Antibody variants against an H-type lectin domain

The site on this H-type lectin domain-containing protein from Alphaproteobacteria posed a problem of mixed chemistry. Built mostly from strands, it placed nonpolar side chains among acidic, basic and neutral polar ones. An antibody had to cover the greasy parts without stranding polar groups away from water or crowding like charges together.

Target sequence: MCGFRAMKLFSSHPVAIQQGDEAMFSDFENGGDMWTGSGSRERRKPVLFEQTFRSTPVVMVTISLWDVDTSAAVRAEVKAENVTPEGFELVFRTWADTRVARLRLGWTAIGDMRNEDDWDVI

Starting antibody Fv: VH: QVELVQSGAEVKKPGESLKISCKGSGYTFTLHNIGWVRQAPGKGLEWMGEILAFFDHIEYSPSFQGQVTISADKSISTAYLQWSSLKASDTAMYYCARGSGKGYAYDYWGQGTLVTVSS VL: DIALTQPASVSGSPGQSITISCTGTSSMDIDGKYVSWYQQHPGKAPKLMIYEDSKRPSGVSNRFSGSKSGNTASLTISGLQAEDEADYYCSSDDLDEWILVFGGGTKLTVL

Predicted starting complex, target first:
Amino acid sequence: MCGFRAMKLFSSHPVAIQQGDEAMFSDFENGGDMWTGSGSRERRKPVLFEQTFRSTPVVMVTISLWDVDTSAAVRAEVKAENVTPEGFELVFRTWADTRVARLRLGWTAIGDMRNEDDWDVI
Amino acid sequence: QVELVQSGAEVKKPGESLKISCKGSGYTFTLHNIGWVRQAPGKGLEWMGEILAFFDHIEYSPSFQGQVTISADKSISTAYLQWSSLKASDTAMYYCARGSGKGYAYDYWGQGTLVTVSS
Amino acid sequence: DIALTQPASVSGSPGQSITISCTGTSSMDIDGKYVSWYQQHPGKAPKLMIYEDSKRPSGVSNRFSGSKSGNTASLTISGLQAEDEADYYCSSDDLDEWILVFGGGTKLTVL
């Protein structure tokens, strides 16, 4: 897996934090693929921000709930992908024989907002 | 003014394919979900699935997964519902509806497309 | 068993108040979720009446109010009028099944 480092500087505009927590799936009771399947598996959920950032925010994603079968290795990859000022995608991946019954992901987005002076006249 | 305009009524035979459309105007089409809702004659509303065109993200009701295809063309602000092989049980009114962007509500609805499938 | 249960029908006289219930089954907990209500006149598309449990869209009469307590949401129509005669549906997400769920619908008759 490749790692990366990033920095976002804020200087002349208000900074906002937007947060949420999303159910990604619940596959246990209906035999969904995260519970019954094998191999590489992925779930994605789009998040649109309540207020559009001025520029691309930074986003941190965490597991807020996970319910896994302990008879196999626990494998989880969580990311924010396709991050834009308007929103991003929450991503969960697993692989091999891992069995996941249900999952929630929390997220925190940090970015700048338009100043009142930036508004266009209609 | 937000408006959803659906394609006209269809009369089909079992086994035929069909693609119906829902054109959105008066808002940023890609930043609102478009849901598809079925209503069989004399019956209630059934959620079939939805698309968020901004990310090309599609969700299906488990009852309709593999039975229909939901898609969109962002360049003309249009969502689609498609069958590869219609059944008589597909006879229903089909609505498209726009997600409000907050909560889990559909704030604007198309006029409906009546699909009749009979031999 | 993921469903929203509504009474099949309710009735009232002009000027009265009526309440339509919407209760999650044992597999569907709506306490932490948003409920919406839709009105549908015969031959017409549904119209959003209540969102986020109790909020009204612009243009919806304040005679319509929504509430939620525990696993039951309620739509109350006060000052009942003939034009209120319609079918009413509740809806909510079921995050465990990742689906939107409509209630079975309630036919309101104004006598």

All structures and changes in binding described here came from computation, not experiment. HC and LC mark the antibody's heavy and light chains, each numbered sequentially rather than by an antibody scheme. The starting design, which met the target mainly through CDR-H2 and CDR-L3, served as the first lead.

1. HC L52M had a strongly negative predicted effect. In the current lead, this CDR-H2 leucine rested against the target's Pro46 and Leu48, whereas the methionine variant could not be placed reliably. Methionine is also nonpolar, so its longer, more flexible chain may have been a poorer match in shape.

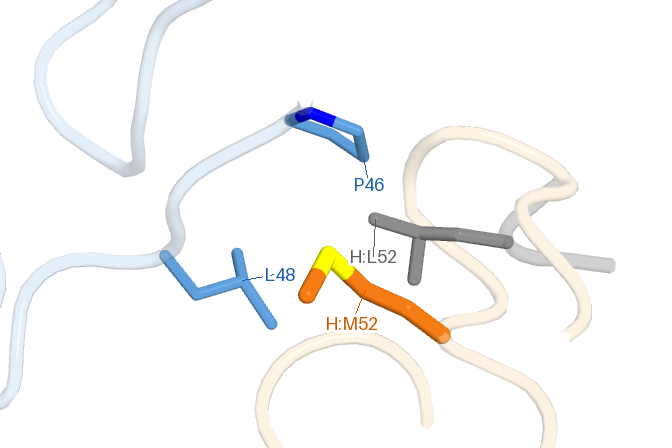
HC L52M beside target Pro46 and Leu48, with the old side chain in gray, the new one in orange and target residues in blue. Dashes in these pictures mark polar contacts in a single prediction; the text goes by what most predictions agree on, which may be fewer bonds.

2. HC F54Y left predicted binding about the same. The CDR-H2 ring still lay against the target's Thr84 and Glu86, and tyrosine added a hydrogen bond to Thr84. HC Lys102 also reached target Glu50. These extra contacts brought no clear benefit, and the current lead stayed.

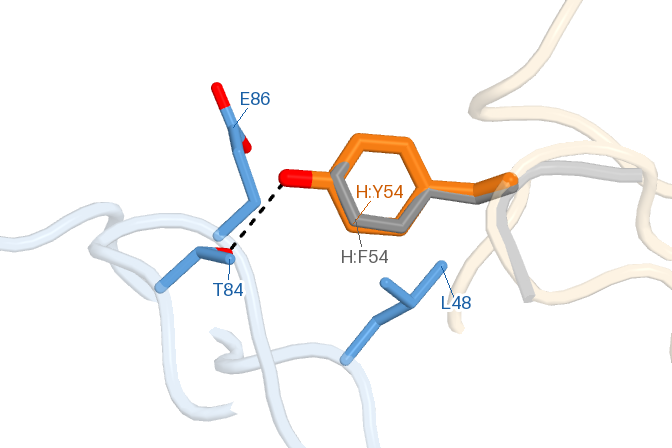
HC F54Y with target Leu48, Thr84 and Glu86.

3. LC D96S was predicted to boost binding. The CDR-L3 aspartate had touched target Ser26 and shared a backbone-to-backbone hydrogen bond with it. Serine sat against target Phe25 instead, while LC Leu95 gained contact with target Glu29. The smaller residue may have let the loop settle differently, though the contacts did not clearly explain the gain. This variant became the current lead.

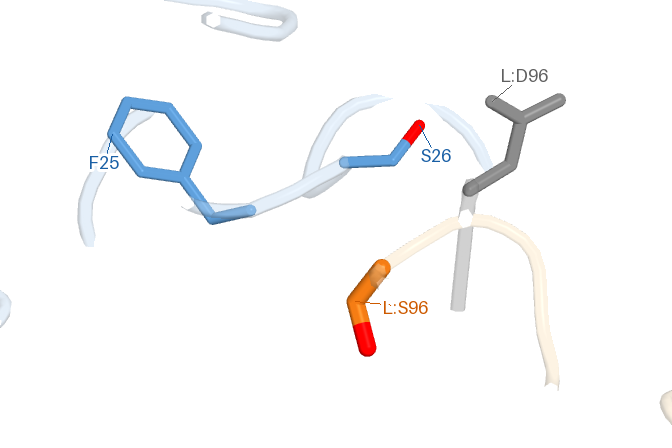
LC D96S with target Phe25 and Ser26.

4. With HC H57W, the modelled interface deteriorated sharply. The CDR-H2 histidine had leaned on target Pro46, and no dependable binding arrangement emerged with tryptophan. The larger ring may not have fitted there. The edit was dropped.

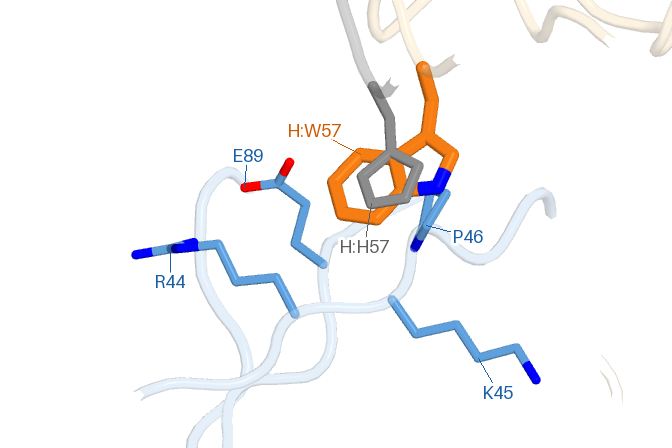
HC H57W with target Arg44, Lys45, Pro46 and Glu89.

5. HC L31K with LC L95E/W98F was predicted to diminish binding. LC Trp98 had hydrogen-bonded to the backbone of target Met24 and covered Met24, Arg44, Lys45 and Pro46. Phenylalanine, smaller and without a ring NH, held no lasting contact. In CDR-H1, HC Lys31 kept leucine's contact with target Leu48, reached Glu86 and hydrogen-bonded to Thr52, while LC position 95 moved from target Glu29 to Ala23. The antibody also shifted, and LC Glu97 lost its salt bridge to target Arg104. Losing the tryptophan was a plausible but unproven cause, and none of the edits was kept.

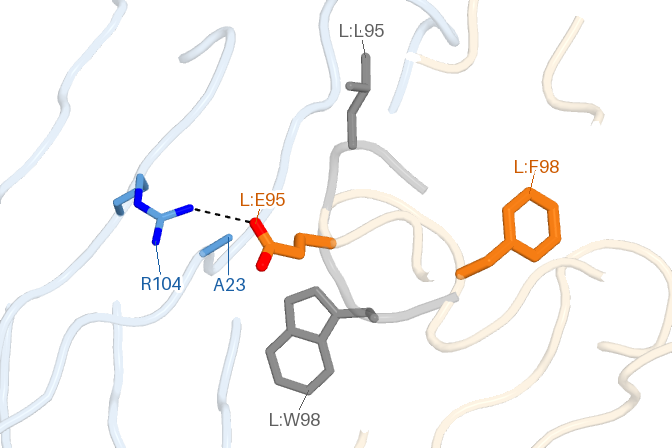
LC L95E/W98F with target Ala23 and Arg104, the old binder superimposed on the new pose.

6. LC L95E alone had an essentially neutral predicted effect. Leucine had rested on target Glu29, whereas glutamate only grazed Ala23. The current lead was retained, and the result suggested that the previous loss involved the other edits.

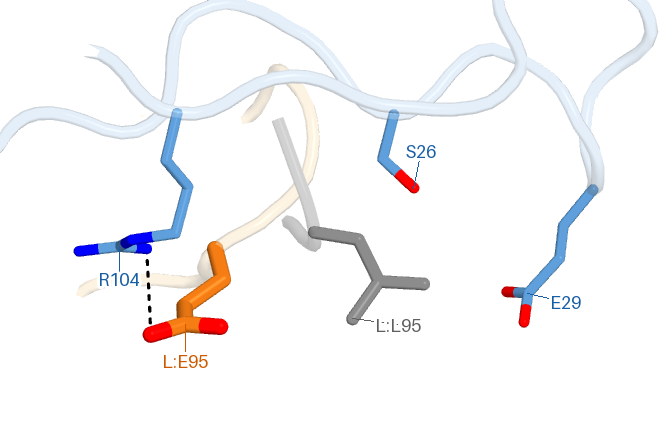
LC L95E with target Ser26, Glu29 and Arg104.

7. For HC L31Y with LC E97V/W98D, the predicted effect was severely negative. In the current lead, HC Leu31 touched target Leu48, LC Glu97 paired with target Arg104, and LC Trp98 lay across neighbouring strand residues. The variant gave no credible complex and was set aside. Removing a salt bridge and a broad aromatic surface together may have been costly, but no single edit could be blamed.

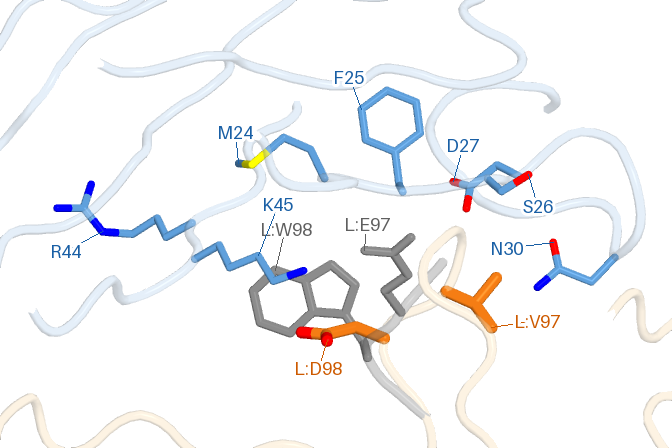
LC E97V/W98D overlaid on the earlier pose, near target Met24, Ser26, Asn30, Arg44 and Lys45.

8. HC F55Q with LC S96F was predicted to diminish binding greatly. HC Phe55 in CDR-H2 had nestled against the target's Pro46, Gly87, Phe88 and Glu89, and LC Ser96 against Phe25. The edits put a polar amide at the first spot and a bulky ring at the second. Either could have disturbed the fit, but the variant's placement was too uncertain to tell, and it was discarded.

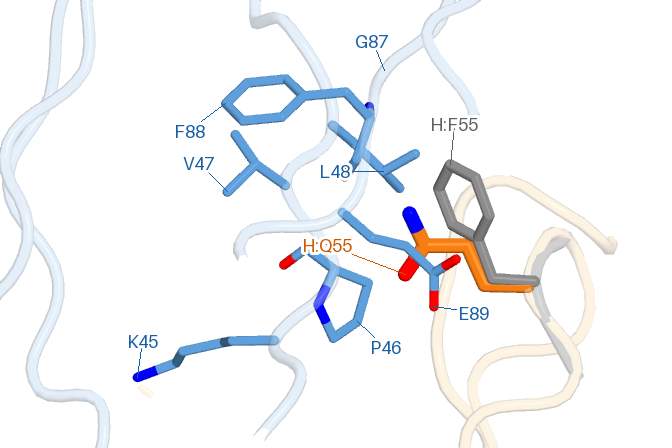
HC F55Q overlaid on the earlier pose, near target Pro46, Gly87, Phe88 and Glu89.

9. Pairing HC F55M with LC E97R made the modelled interface deteriorate badly, leaving no trustworthy pose. Methionine kept the nonpolar character of HC Phe55 but lacked its flat ring. Arginine put a positive charge where LC Glu97 had touched target Ala23 and paired with Arg104. Poorer packing and repulsion were both possible causes, and the current lead stood.

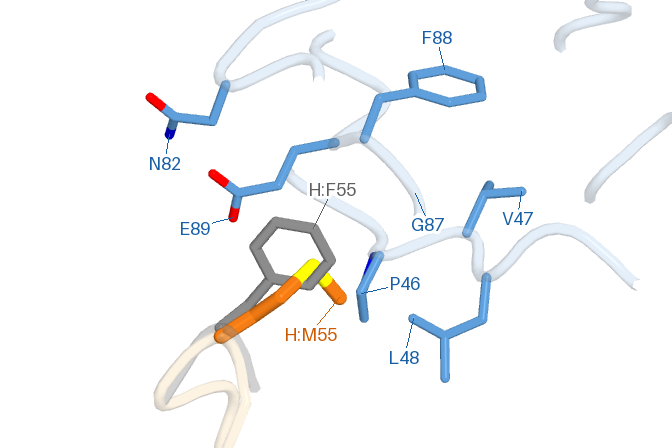
HC F55M overlaid on the earlier pose, near target Pro46, Asn82, Gly87, Phe88 and Glu89.

10. HC L52I/F54Y had a large negative predicted effect and was not kept. The original residues had touched target Pro46, Leu48 and Glu86, but the variant's contacts could not be assigned. Since HC F54Y alone had been neutral in the starting design, suspicion fell on isoleucine. It branches closer to the backbone than leucine and, like methionine, may have had an unsuitable shape.

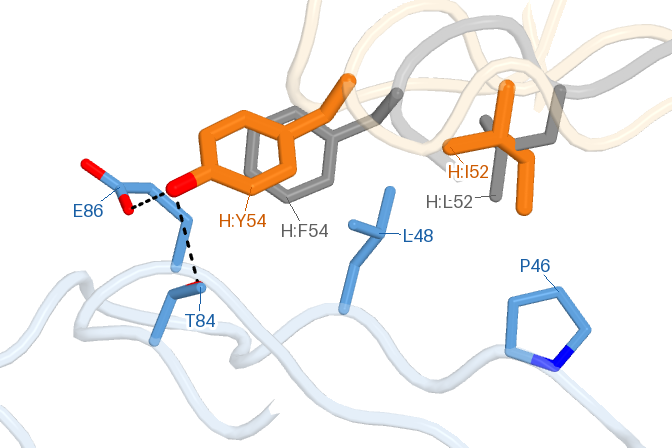
HC L52I/F54Y with target Pro46, Leu48, Thr84 and Glu86.

11. HC F55V on its own was predicted to diminish binding steeply. No convincing complex formed in the model, probably because valine was too short to span the target surface from Pro46 to Glu89 as the ring had. Nonpolar character alone appeared insufficient, and the current lead kept its phenylalanine.

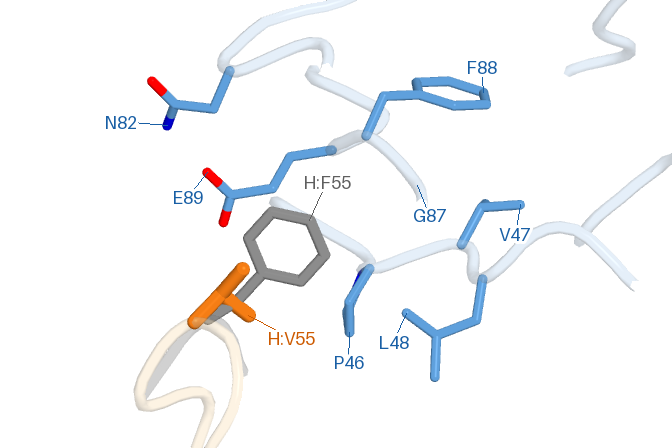
HC F55V overlaid on the earlier pose, near target Pro46, Leu48, Gly87, Phe88 and Glu89.

12. Under HC F54G with LC L95F, the modelled interface deteriorated greatly. Glycine removed the ring that had lain on target Glu86 and may have loosened CDR-H2, while phenylalanine added bulk where LC Leu95 had met target Glu29. The variant had no reliable pose, the two effects could not be separated, and neither edit was kept.

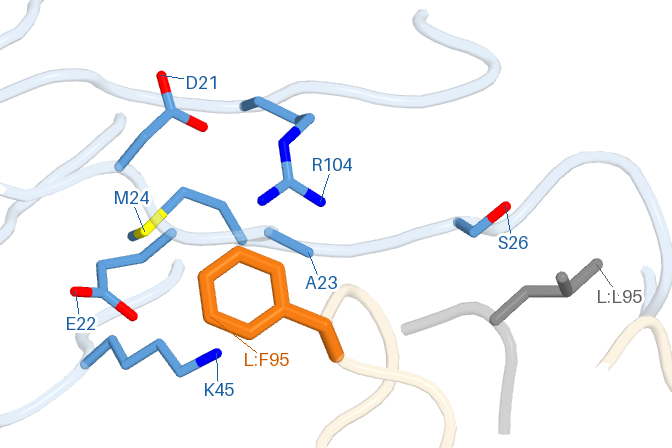
LC L95F overlaid on the earlier pose, near target Glu22, Ala23, Lys45 and Arg104.

13. HC F54Y with LC L95E/S96D had a positive predicted effect. HC Tyr54 kept the contact with target Glu86 and added packing and a hydrogen bond at Thr84. LC position 95 left target Glu29 for Ala23 and a salt bridge with Lys45, and the restored LC Asp96 touched Ser26 in place of Phe25. There were apparent costs: LC Glu95 sat near the target's acidic Glu22, LC Glu97 lost Ala23 and Arg104 and approached acidic Asp27, and LC Trp98 lost its hydrogen bond to Met24. Two edits had been neutral separately and the third reversed an earlier gain, so their value seemed to depend on context. All three passed into the current lead.

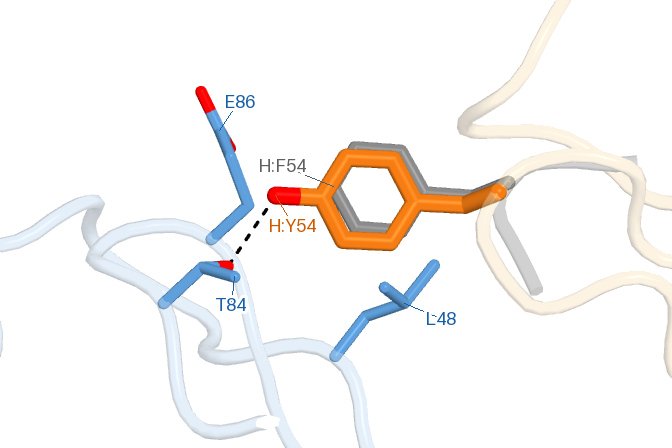
HC F54Y with target Leu48, Thr84 and Glu86.

14. With LC D93Y/E97Q, the modelled interface improved. LC Gln97 preserved glutamate's hydrogen bond to target Asn30, added one to the backbone of Ser26, and removed a negative charge beside Asp27. LC Asp93 had made no persistent contact and tyrosine only brushed target Lys45, while LC Trp98 gained contact with target Arg43. A neutral amide that both donates and accepts hydrogen bonds plausibly suited this spot, although neither edit was tested alone. The variant became the current lead.

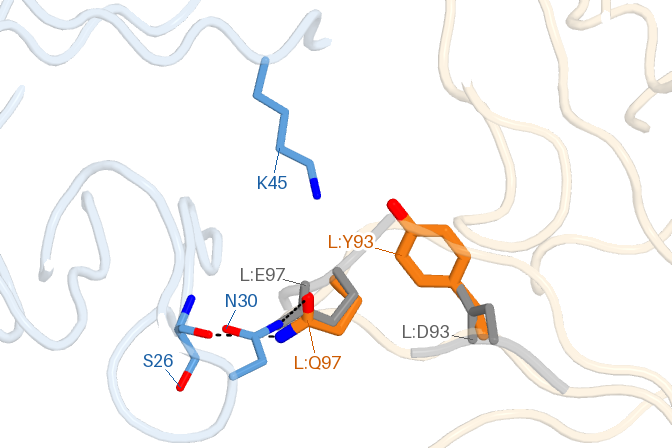
LC D93Y/E97Q with target Ser26, Asn30 and Lys45.

15. HC Y54L/F55S with LC E95D was predicted to diminish binding drastically. In the current lead, HC Tyr54 hydrogen-bonded to target Thr84 and Glu86, HC Phe55 covered the Pro46 patch, and LC Glu95 now paired with target Arg104. The edits removed both rings and shortened the acidic side chain, any of which might explain why no well-defined complex emerged. They were not carried forward.

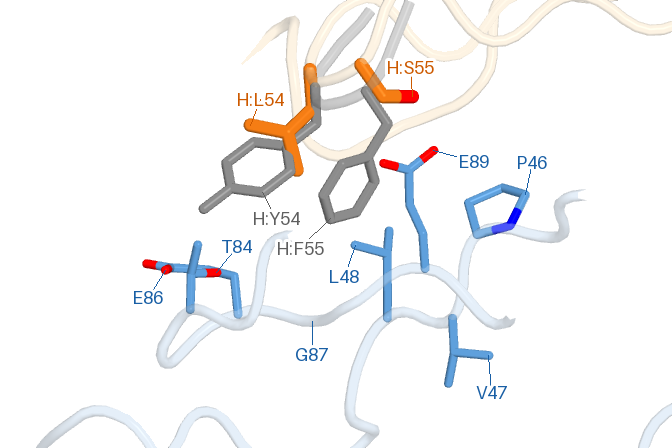
HC Y54L/F55S overlaid on the earlier pose, near target Pro46, Thr84, Glu86, Gly87 and Glu89.

The best design overall was variant 14, which differed from the start by HC F54Y and LC D93Y/L95E/E97Q. Its predicted binding was far better than the starting design's, and its interface was modelled with moderate confidence.

Final sequence: VH: QVELVQSGAEVKKPGESLKISCKGSGYTFTLHNIGWVRQAPGKGLEWMGEILAYFDHIEYSPSFQGQVTISADKSISTAYLQWSSLKASDTAMYYCARGSGKGYAYDYWGQGTLVTVSS VL: DIALTQPASVSGSPGQSITISCTGTSSMDIDGKYVSWYQQHPGKAPKLMIYEDSKRPSGVSNRFSGSKSGNTASLTISGLQAEDEADYYCSSYDEDQWILVFGGGTKLTVL

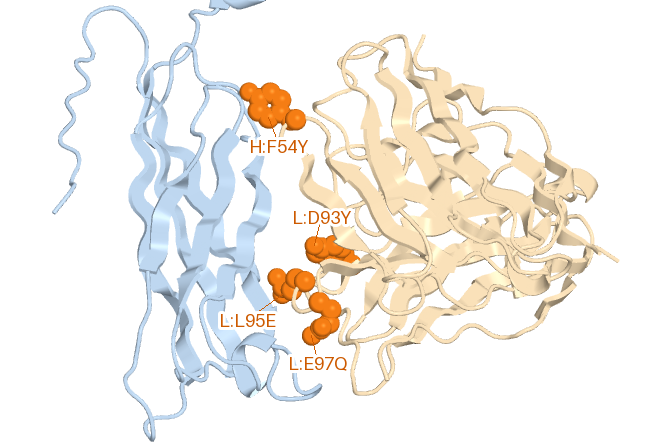
The final complex, with the target in pale blue, the binder in pale orange and side chains that differ from the start as orange spheres.

Against this target, the predictions favored closely fitted CDR-H2 packing around the target's Pro46: leucine at HC 52, phenylalanine at HC 55 and histidine rather than tryptophan at HC 57. HC 54 accepted either phenylalanine or tyrosine, with tyrosine adding hydrogen bonds to the target's Thr84 and Glu86.

In CDR-L3, they favored a combination: glutamate at LC 95 within reach of a basic target residue, aspartate at LC 96 against target Ser26, and neutral glutamine at LC 97 bonding to Ser26 and Asn30, accompanied by LC Tyr93. Serine at LC 96 helped in the starting context. LC Trp98 supplied broad packing and looked worth keeping, though it was only ever replaced alongside other edits. Above all, the predictions argued against removing the interface's aromatic rings or assuming that one nonpolar side chain could stand in for another at HC 52 and HC 55.